# Reading a nanobody interface, mutation by mutation

Let's begin with a phenylalanine on a helix, offering its ring to a binder. It belongs to our target, a DUF3874 domain-containing protein from Bacteroidaceae.

Here is the target: MEEGVEFEVLVLQQYCEQWLPAKEVTDYTVFKTSQQIQDELSEMVDISINDITFNLLKIGFKIAINPEGKPAWMMQRR

And here is our starting nanobody: EVQLVESGGGVVQPGGSLRLSCAASGSSISTYDLYWYRQAAGIERELIATIFSSGSTDYVDSVKGRFTISRDNSENTMYLQMNSLRAEDTGLYYCAAMRFTDDSFREYWGQGTLVTVSS

Computed backbone of the complex, before any changes:
């Protein structure tokens, strides 16, 4: 357990362990918006969009425009 | 379009301080989230700090308490105050500006400024 890390950030980090950052769009790319991530975690924690953004960038995830025309994180299942 | 230019890097002894600047031109940075990254030799570039357009800040643990990010939208400039510098802070420091909207993503990077912490 890392000292000084908020519980909400730990939950987000565990969520992110099931995903790999994707560098480019492929047939295996999964798009998740920051809102989708916040919603998926909402039964466990209330985490802000700013915290999601900072932590995903820190891990190395990148944003692209998804097929619906919205900015979303590019991910791939482990 | 935004162009970013870092300055203020140099050689400093352990325990010393430096203040980096990231001057923007082309467009205002007021609606952008701003970031400092650093890259040491042989490692990938890492995020170290952010200041959001709202003014809120976040830092990685290794710099928290020692580095302070700030922005001056009227001067179109971001700063990084680095105190209590250590040898492991040596590297090339980049600024970045990013903006997410419902239908667009914009991302701009500077060229980097070198910080060397050496006795």
């Amino acid at each position: 357990m890392e000292e000084g890390v908020e519980f909400e950030v730990l939950v987000l980090q565990q969520y992110c362990e099931q995903w790999l950052p994707a560098k480019e769009v492929t047939d295996y790319t999964v798009f998740k918006t920051s809102q989708q991530i916040q919603d998926e975690l909402s039964e466990m924690v209330d985490i802000s969009i700013n915290d999601i953004t900072f932590n995903l960038l820190k891990i190395g995830f990148k944003i692209a425009i998804n097929p619906e025309g919205k900015p979303a994180w590019m991910m791939q299942r482990r | 379009e935004v162009q970013l230019v870092e300055s203020g890097g140099g050689v400093v002894q352990p325990g010393g301080s430096l203040r980096l600047s990231c001057a923007a031109s082309g467009s205002s940075i007021s609606t952008y989230d701003l970031y400092w990254y650093r890259q040491a030799a042989g490692i990938e570039r890492e995020l170290i700090a952010t200041i959001f357009s709202s003014g809120s800040t976040d830092y990685v643990d290794s710099v928290k308490g020692r580095f302070t990010i700030s922005r001056d939208n009227s001067e179109n400039t971001m700063y990084l105050q680095m105190n209590s510098l250590r040898a492991e802070d040596t590297g090339l420091y980049y600024c970045a500006a990013m903006r997410f909207t419902d239908d667009s993503f914009r991302e701009y990077w500077g060229q980097g400024t070198l910080v060397t912490v050496s006795s």

Numbering runs sequentially along each chain, with no antibody scheme. That ring is target Phe54, and the binder's Leu47, Thr50 and Asp58 gather around it, while CDR3 reaches target Ile63 on a strand.

Every structure and every shift in binding we discuss is computed, and none has been checked by experiment. Each round is built on, and compared with, the best design so far, which I call the parent sequence.

## Round 1: S54D

Ser54, in the binder's CDR2, only brushes target Asn50. Looking at S54D, the predicted verdict is favorable. The aspartate forms a hydrogen bond with Asn50, probably because its carboxylate reaches further than a hydroxyl and is a good acceptor. We carry it forward.

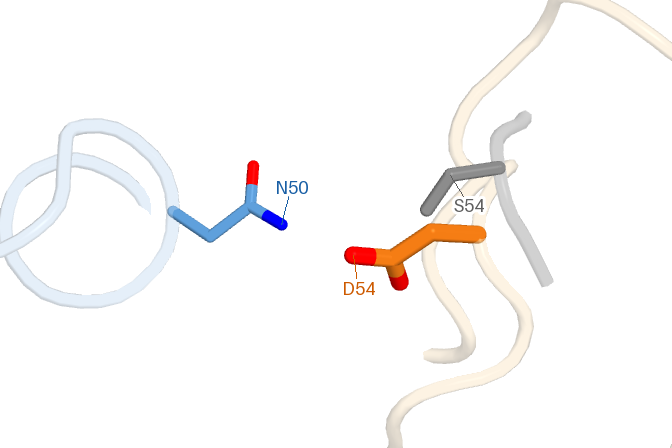
Here is S54D beside target Asn50, with the old side chain gray, the new one orange and the target's residues blue. In every panel, a dashed line is a polar contact in that particular model; the description keeps to bonds found in a majority of the models.

## Round 2: D58K, M98L and D103E

Binder Asp58, in CDR2, rests on target Phe54 near the negatively charged Asp51. In CDR3, Met98 grazes target Leu57, and Asp103 grazes target Gly69 and Pro71. Predicted binding improves over the parent sequence, so all three mutations stay.

Binder Lys58 keeps the ring contact and forms a salt bridge with Asp51. Leu98 and Glu103 touch only lightly, while binder Phe100 gains target Trp73. Turning repulsion into attraction is a tempting explanation, but no variant isolates it.

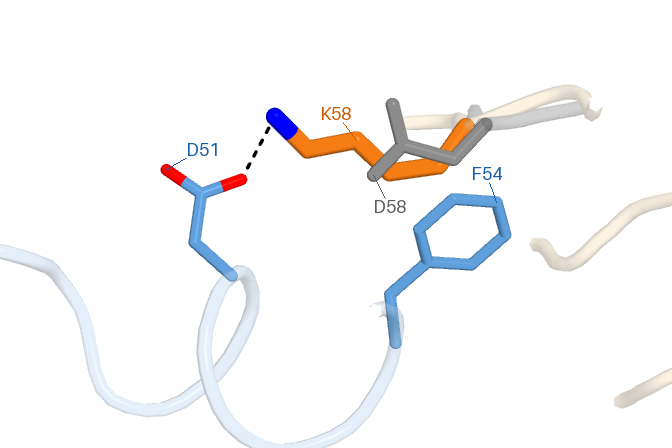
We see D58K with target Asp51 and Phe54.

## Round 3: D102W and E103Q

Both of these CDR3 acids skim target Lys70 and Pro71. Applied to this binder, the pair of mutations is predicted to be detrimental. Neither replacement makes more than glancing contact, and binder Phe100 loses target Trp73. Perhaps removing two negative charges near a lysine costs more than the added bulk returns.

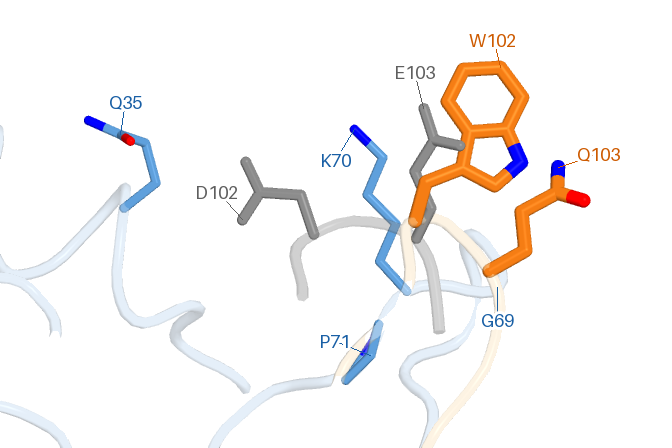
D102W and E103Q appear with target Gln35, Gly69, Lys70 and Pro71.

## Round 4: D102E, S104R and F105W

In CDR3, Asp102 brushes target Lys70 and Pro71, Ser104 brushes that proline, and Phe105 lies against target Ile63 and Pro71. For this trio, the computed verdict is unfavorable.

Glu102 does gain a salt bridge to Lys70. But Arg104 finds no steady partner, Trp105 keeps only Ile63, and binder Phe100 loses target Trp73. The lost packing may outweigh the new charge pair.

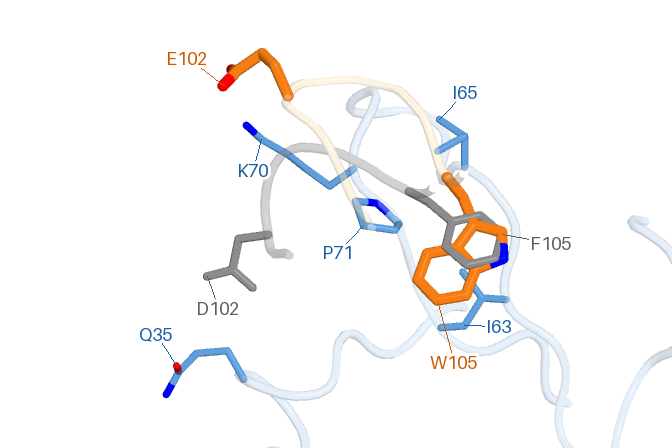
F105W and D102E are drawn with target Ile63, Ile65, Lys70 and Pro71.

## Round 5: L98Y and D102I

Binder Leu98 just reaches target Leu57, and Asp102 sits at the fringe of target Lys70 and Pro71. Modelled binding deteriorates versus the parent sequence. Yet Tyr98 packs more fully on Leu57, and Ile102 keeps the same faint contacts, so the contacts don't explain this result.

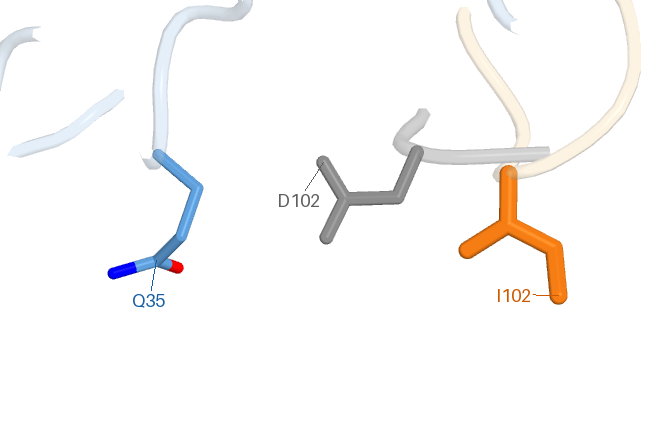
This view shows D102I and target Gln35.

## Round 6: Y35D, Y59N and D102G

Tyr35, in CDR1, leans on target Leu57. Tyr59, in CDR2, grazes target Phe54, and binder Asp102 still skims target Lys70 and Pro71. Together, the mutations are predicted to be neutral, and we keep the parent sequence.

Asp35 hardly reaches Leu57, but binder Leu98 now settles against it, possibly compensating. Asn59 and Gly102 stay peripheral, and binder Phe100 loses target Trp73.

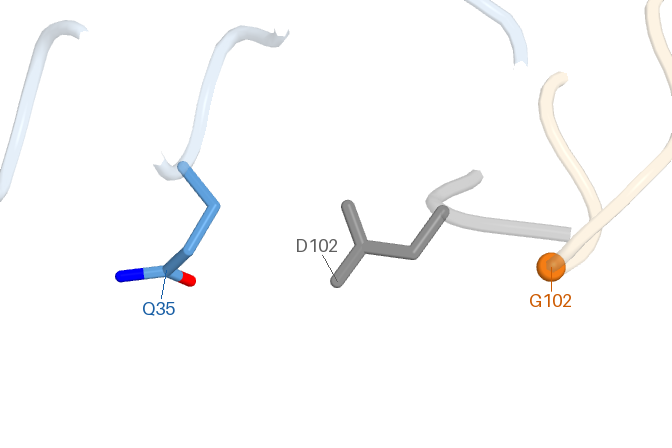
D102G is shown with target Gln35.

## Round 7: F52L, S53E and K58S

In CDR2, Phe52 lies against target Asn50, Ser53 has no steady contact, and Lys58 engages target Asp51 and Phe54. Here the predicted verdict is strongly unfavorable. The variant cannot be placed reliably on the target, so we have no new contacts to read. Losing a ring and a salt bridge together could be responsible.

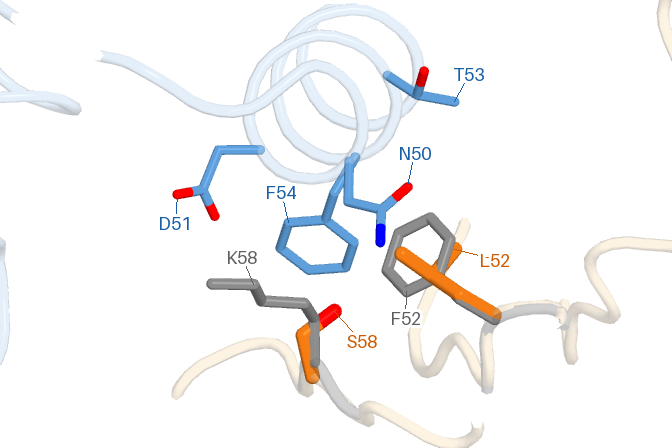
K58S and F52L are overlaid on the parent's pose, beside target Asn50, Asp51, Thr53 and Phe54.

## Round 8: Y35H

Now take binder Tyr35 alone, resting on target Leu57. With Y35H, predicted binding improves, and we have a new parent sequence. Histidine only brushes Leu57, while binder Leu98 packs against it, as in round 6. A smaller residue at 35 may leave room for the two leucines to meet.

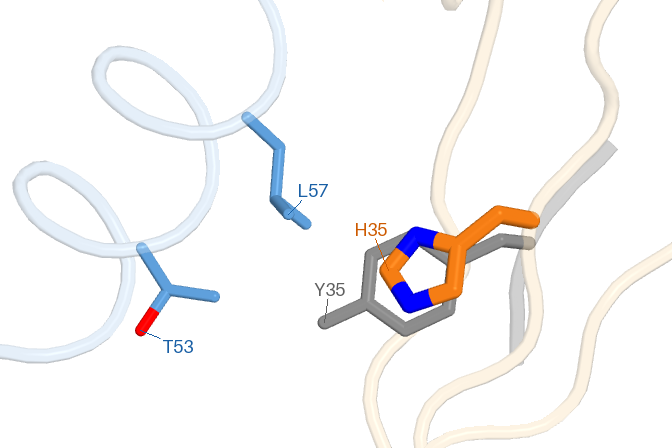
Y35H appears beside target Thr53 and Leu57.

## Round 9: E103Q and F105L

In this parent sequence, Glu103 forms a salt bridge with target Lys70, and Phe105 covers target Ile63 and Pro71. The two mutations are expected to be neutral for binding, and neither is kept.

Gln103 rests on target Gly69, and Leu105 on target Ile63, Ala64 and Ile65. Binder Ser56 and Lys58 also pick up target Asn50. Gains and losses seem to cancel.

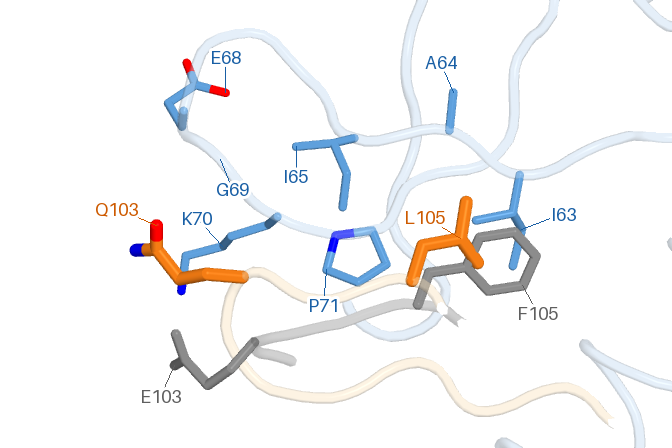
F105L and E103Q are shown with target residues including Ile63, Ile65, Gly69 and Lys70.

## Round 10: F52I and S104F

Binder Phe52 now spans target Asn50 and Thr53, while Ser104 grazes target Pro71. Looking at this pair, the computed verdict is heavily unfavorable.

Ile52 keeps only Asn50, Phe104 adds little contact, and binder Asp54 loses its hydrogen bond. A salt bridge appears between binder Glu44 and target Lys23, which may signal that the nanobody has shifted.

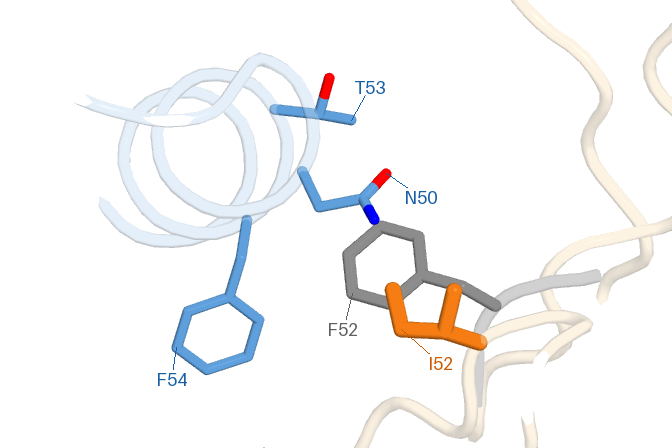
We see F52I with target Asn50, Thr53 and Phe54.

## Round 11: H35Y, F52E and E103S

Binder His35 brushes target Leu57, Phe52 covers target Asn50 and Thr53, and Glu103 pairs with target Lys70. Predicted binding deteriorates sharply.

Glu52 hydrogen-bonds to Asn50, but binder Asp54 no longer does. Tyr35 takes Leu57 back from binder Leu98, and Ser103 gives up the salt bridge. Any of these losses could contribute.

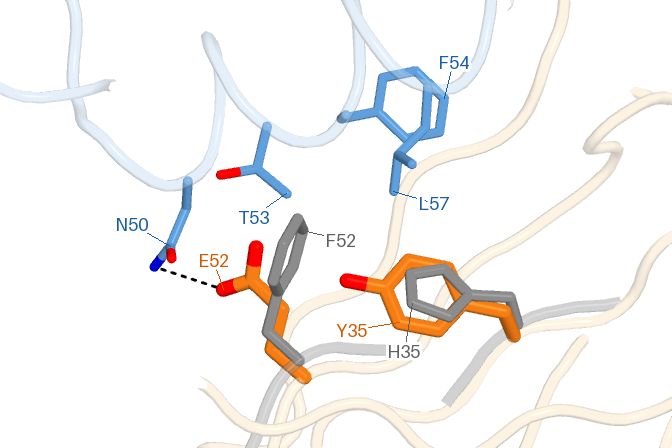
F52E and H35Y are drawn with target Asn50, Thr53, Phe54 and Leu57.

## Round 12: F52L

What if only binder Phe52 changes, over target Asn50 and Thr53? F52L is predicted to be highly detrimental. Leucine holds Asn50 but loses Thr53. Binder Asp54 loses its hydrogen bond, and binder Lys58 its packing on target Asp51. Hydrophobicity alone seems insufficient: the broad, flat ring probably helps seat its CDR2 neighbors.

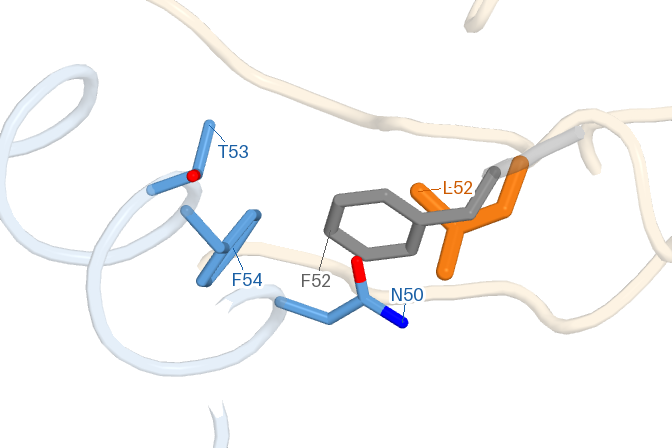
F52L is shown against target Asn50, Thr53 and Phe54.

## Round 13: F52L, F100L and E103S

Binder Phe52 sits on target Asn50 and Thr53, Phe100 on target Ile63, Pro71 and Trp73, and Glu103 pairs with target Lys70. The modelled verdict is unfavorable.

The replacements let go of Thr53, Trp73 and Lys70, and binder Asp54's hydrogen bond disappears again. The drop is smaller than with F52L alone, for reasons the contacts don't reveal.

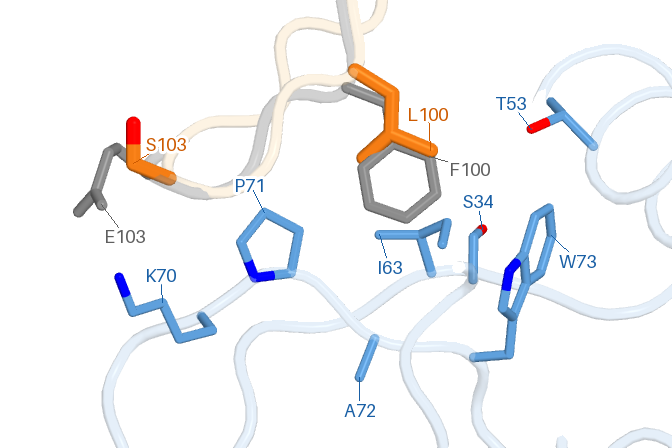
F100L and E103S appear with target residues including Ile63, Lys70, Pro71 and Trp73.

## Round 14: E103D

This mutation shortens the binder acid that pairs with target Lys70. Predicted binding holds steady, and the parent sequence stays. Asp103 loses the salt bridge and merely skims target Ile65, Gly69 and Pro71. That suggests the bridge is worth little, as is common where water competes for charges.

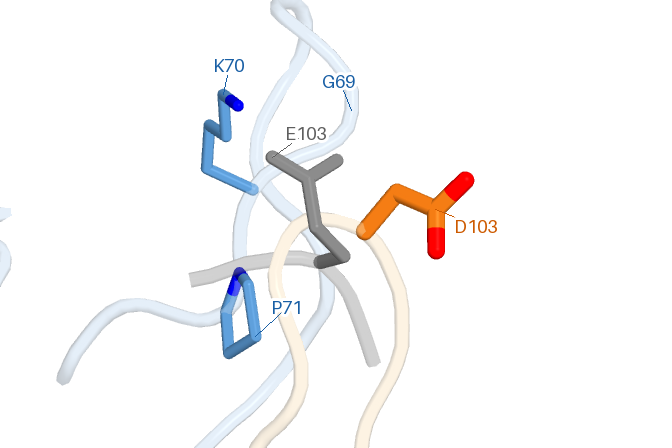
Here is E103D with target Gly69, Lys70 and Pro71.

## Round 15: F52L, S56D and F105Y

Binder Phe52 covers target Asn50 and Thr53, Ser56 grazes that asparagine, and Phe105 rests on target Ile63 and Pro71. The combination is predicted to harm binding.

Tyr105 keeps both partners, Asp56 has no stable one, and Leu52 loses Thr53. Binder Asp54's hydrogen bond also goes, echoing round 12, so F52L is the likeliest cause.

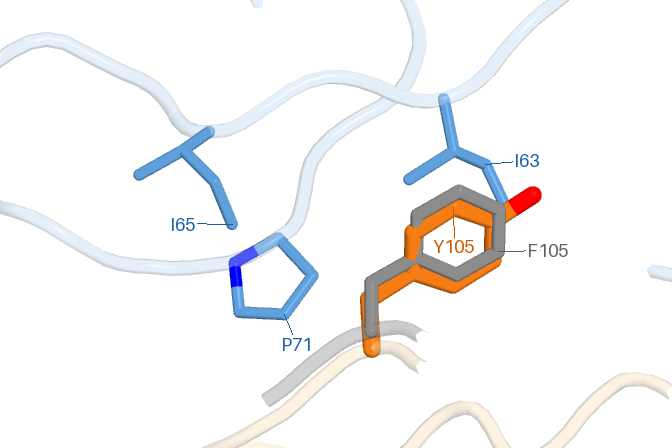
F105Y is drawn with target Ile63, Ile65 and Pro71.

## Round 16: F100I and E103D

In CDR3, Phe100 contacts target Ile63, Pro71 and Trp73, and Glu103 bridges to target Lys70. Looking at these two mutations, the predicted verdict is favorable, and both go forward.

Ile100 keeps Ile63 and Pro71 without Trp73, and Asp103 makes only light contacts. Since E103D alone comes out neutral, F100I probably supplies the gain, at least in this pairing. A compact, branched side chain may fit better, though the contacts don't show why.

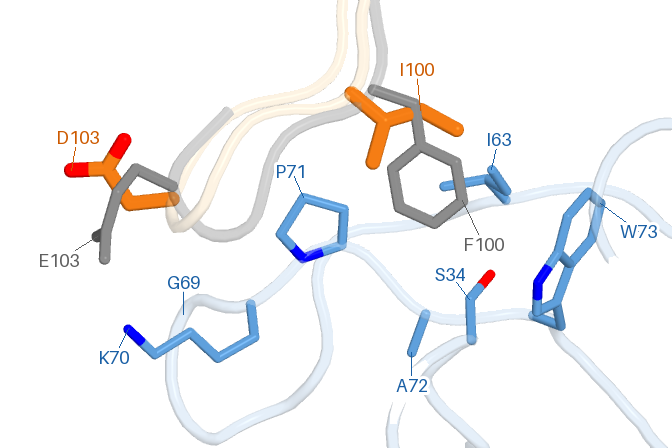
F100I and E103D appear with target residues including Ile63, Lys70, Pro71 and Trp73.

## Round 17: F52L

In the updated parent sequence, Phe52 still lies across target Asn50 and Thr53. With F52L, computed binding falls steeply. Leucine keeps only Asn50, binder Asp54 loses its hydrogen bond, and binder Glu44 again pairs with target Lys23. The altered CDR3 apparently cannot make up for the ring.

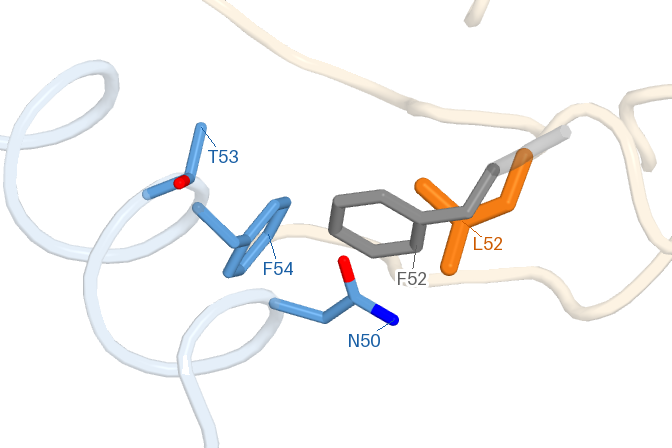
We see F52L beside target Asn50, Thr53 and Phe54.

## What this target wants

The best design comes from round 16. It carries Y35H, S54D, D58K, M98L and F100I, with position 103 back at its original aspartate. It is predicted to bind far better than the start, with a confidently modelled interface.

Here is its sequence: EVQLVESGGGVVQPGGSLRLSCAASGSSISTYDLHWYRQAAGIERELIATIFSDGSTKYVDSVKGRFTISRDNSENTMYLQMNSLRAEDTGLYYCAALRITDDSFREYWGQGTLVTVSS

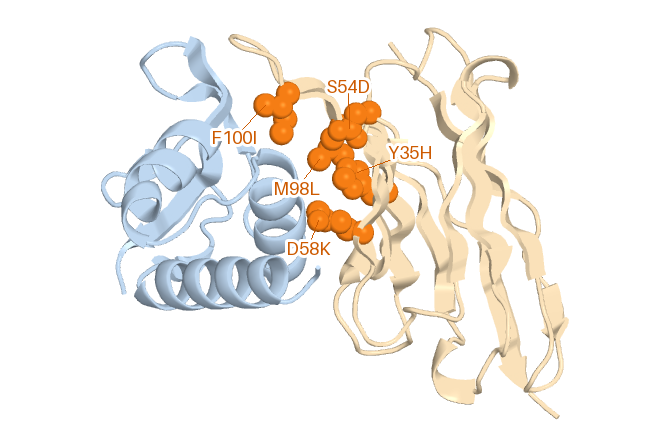
The whole complex shows the target in pale blue and the binder in pale orange, with side chains that differ from the start as orange spheres.

Along the target's helix, the predictions favor phenylalanine at binder position 52, over target Asn50 and Thr53, and an aspartate at 54 to hydrogen-bond with that asparagine. A lysine at 58 complements target Asp51, though it is never tested alone. Binder Leu47, Thr50 and Val60, never varied, supply packing around target Phe54, Leu57 and Lys58. Histidine at binder position 35 is favored, with leucine at 98 covering target Leu57.

On the strands, the predictions favor hydrophobic side chains, the binder's Ile100 and Phe105, against target Ile63 and Pro71. Binder position 103 appears tolerant, and no variant replacing Asp102 comes out ahead.

Above all, they argue against trading the binder's Phe52 for leucine, isoleucine or glutamate. They also discourage adding bulky aromatics to CDR3, or accepting a peripheral salt bridge at the cost of packing.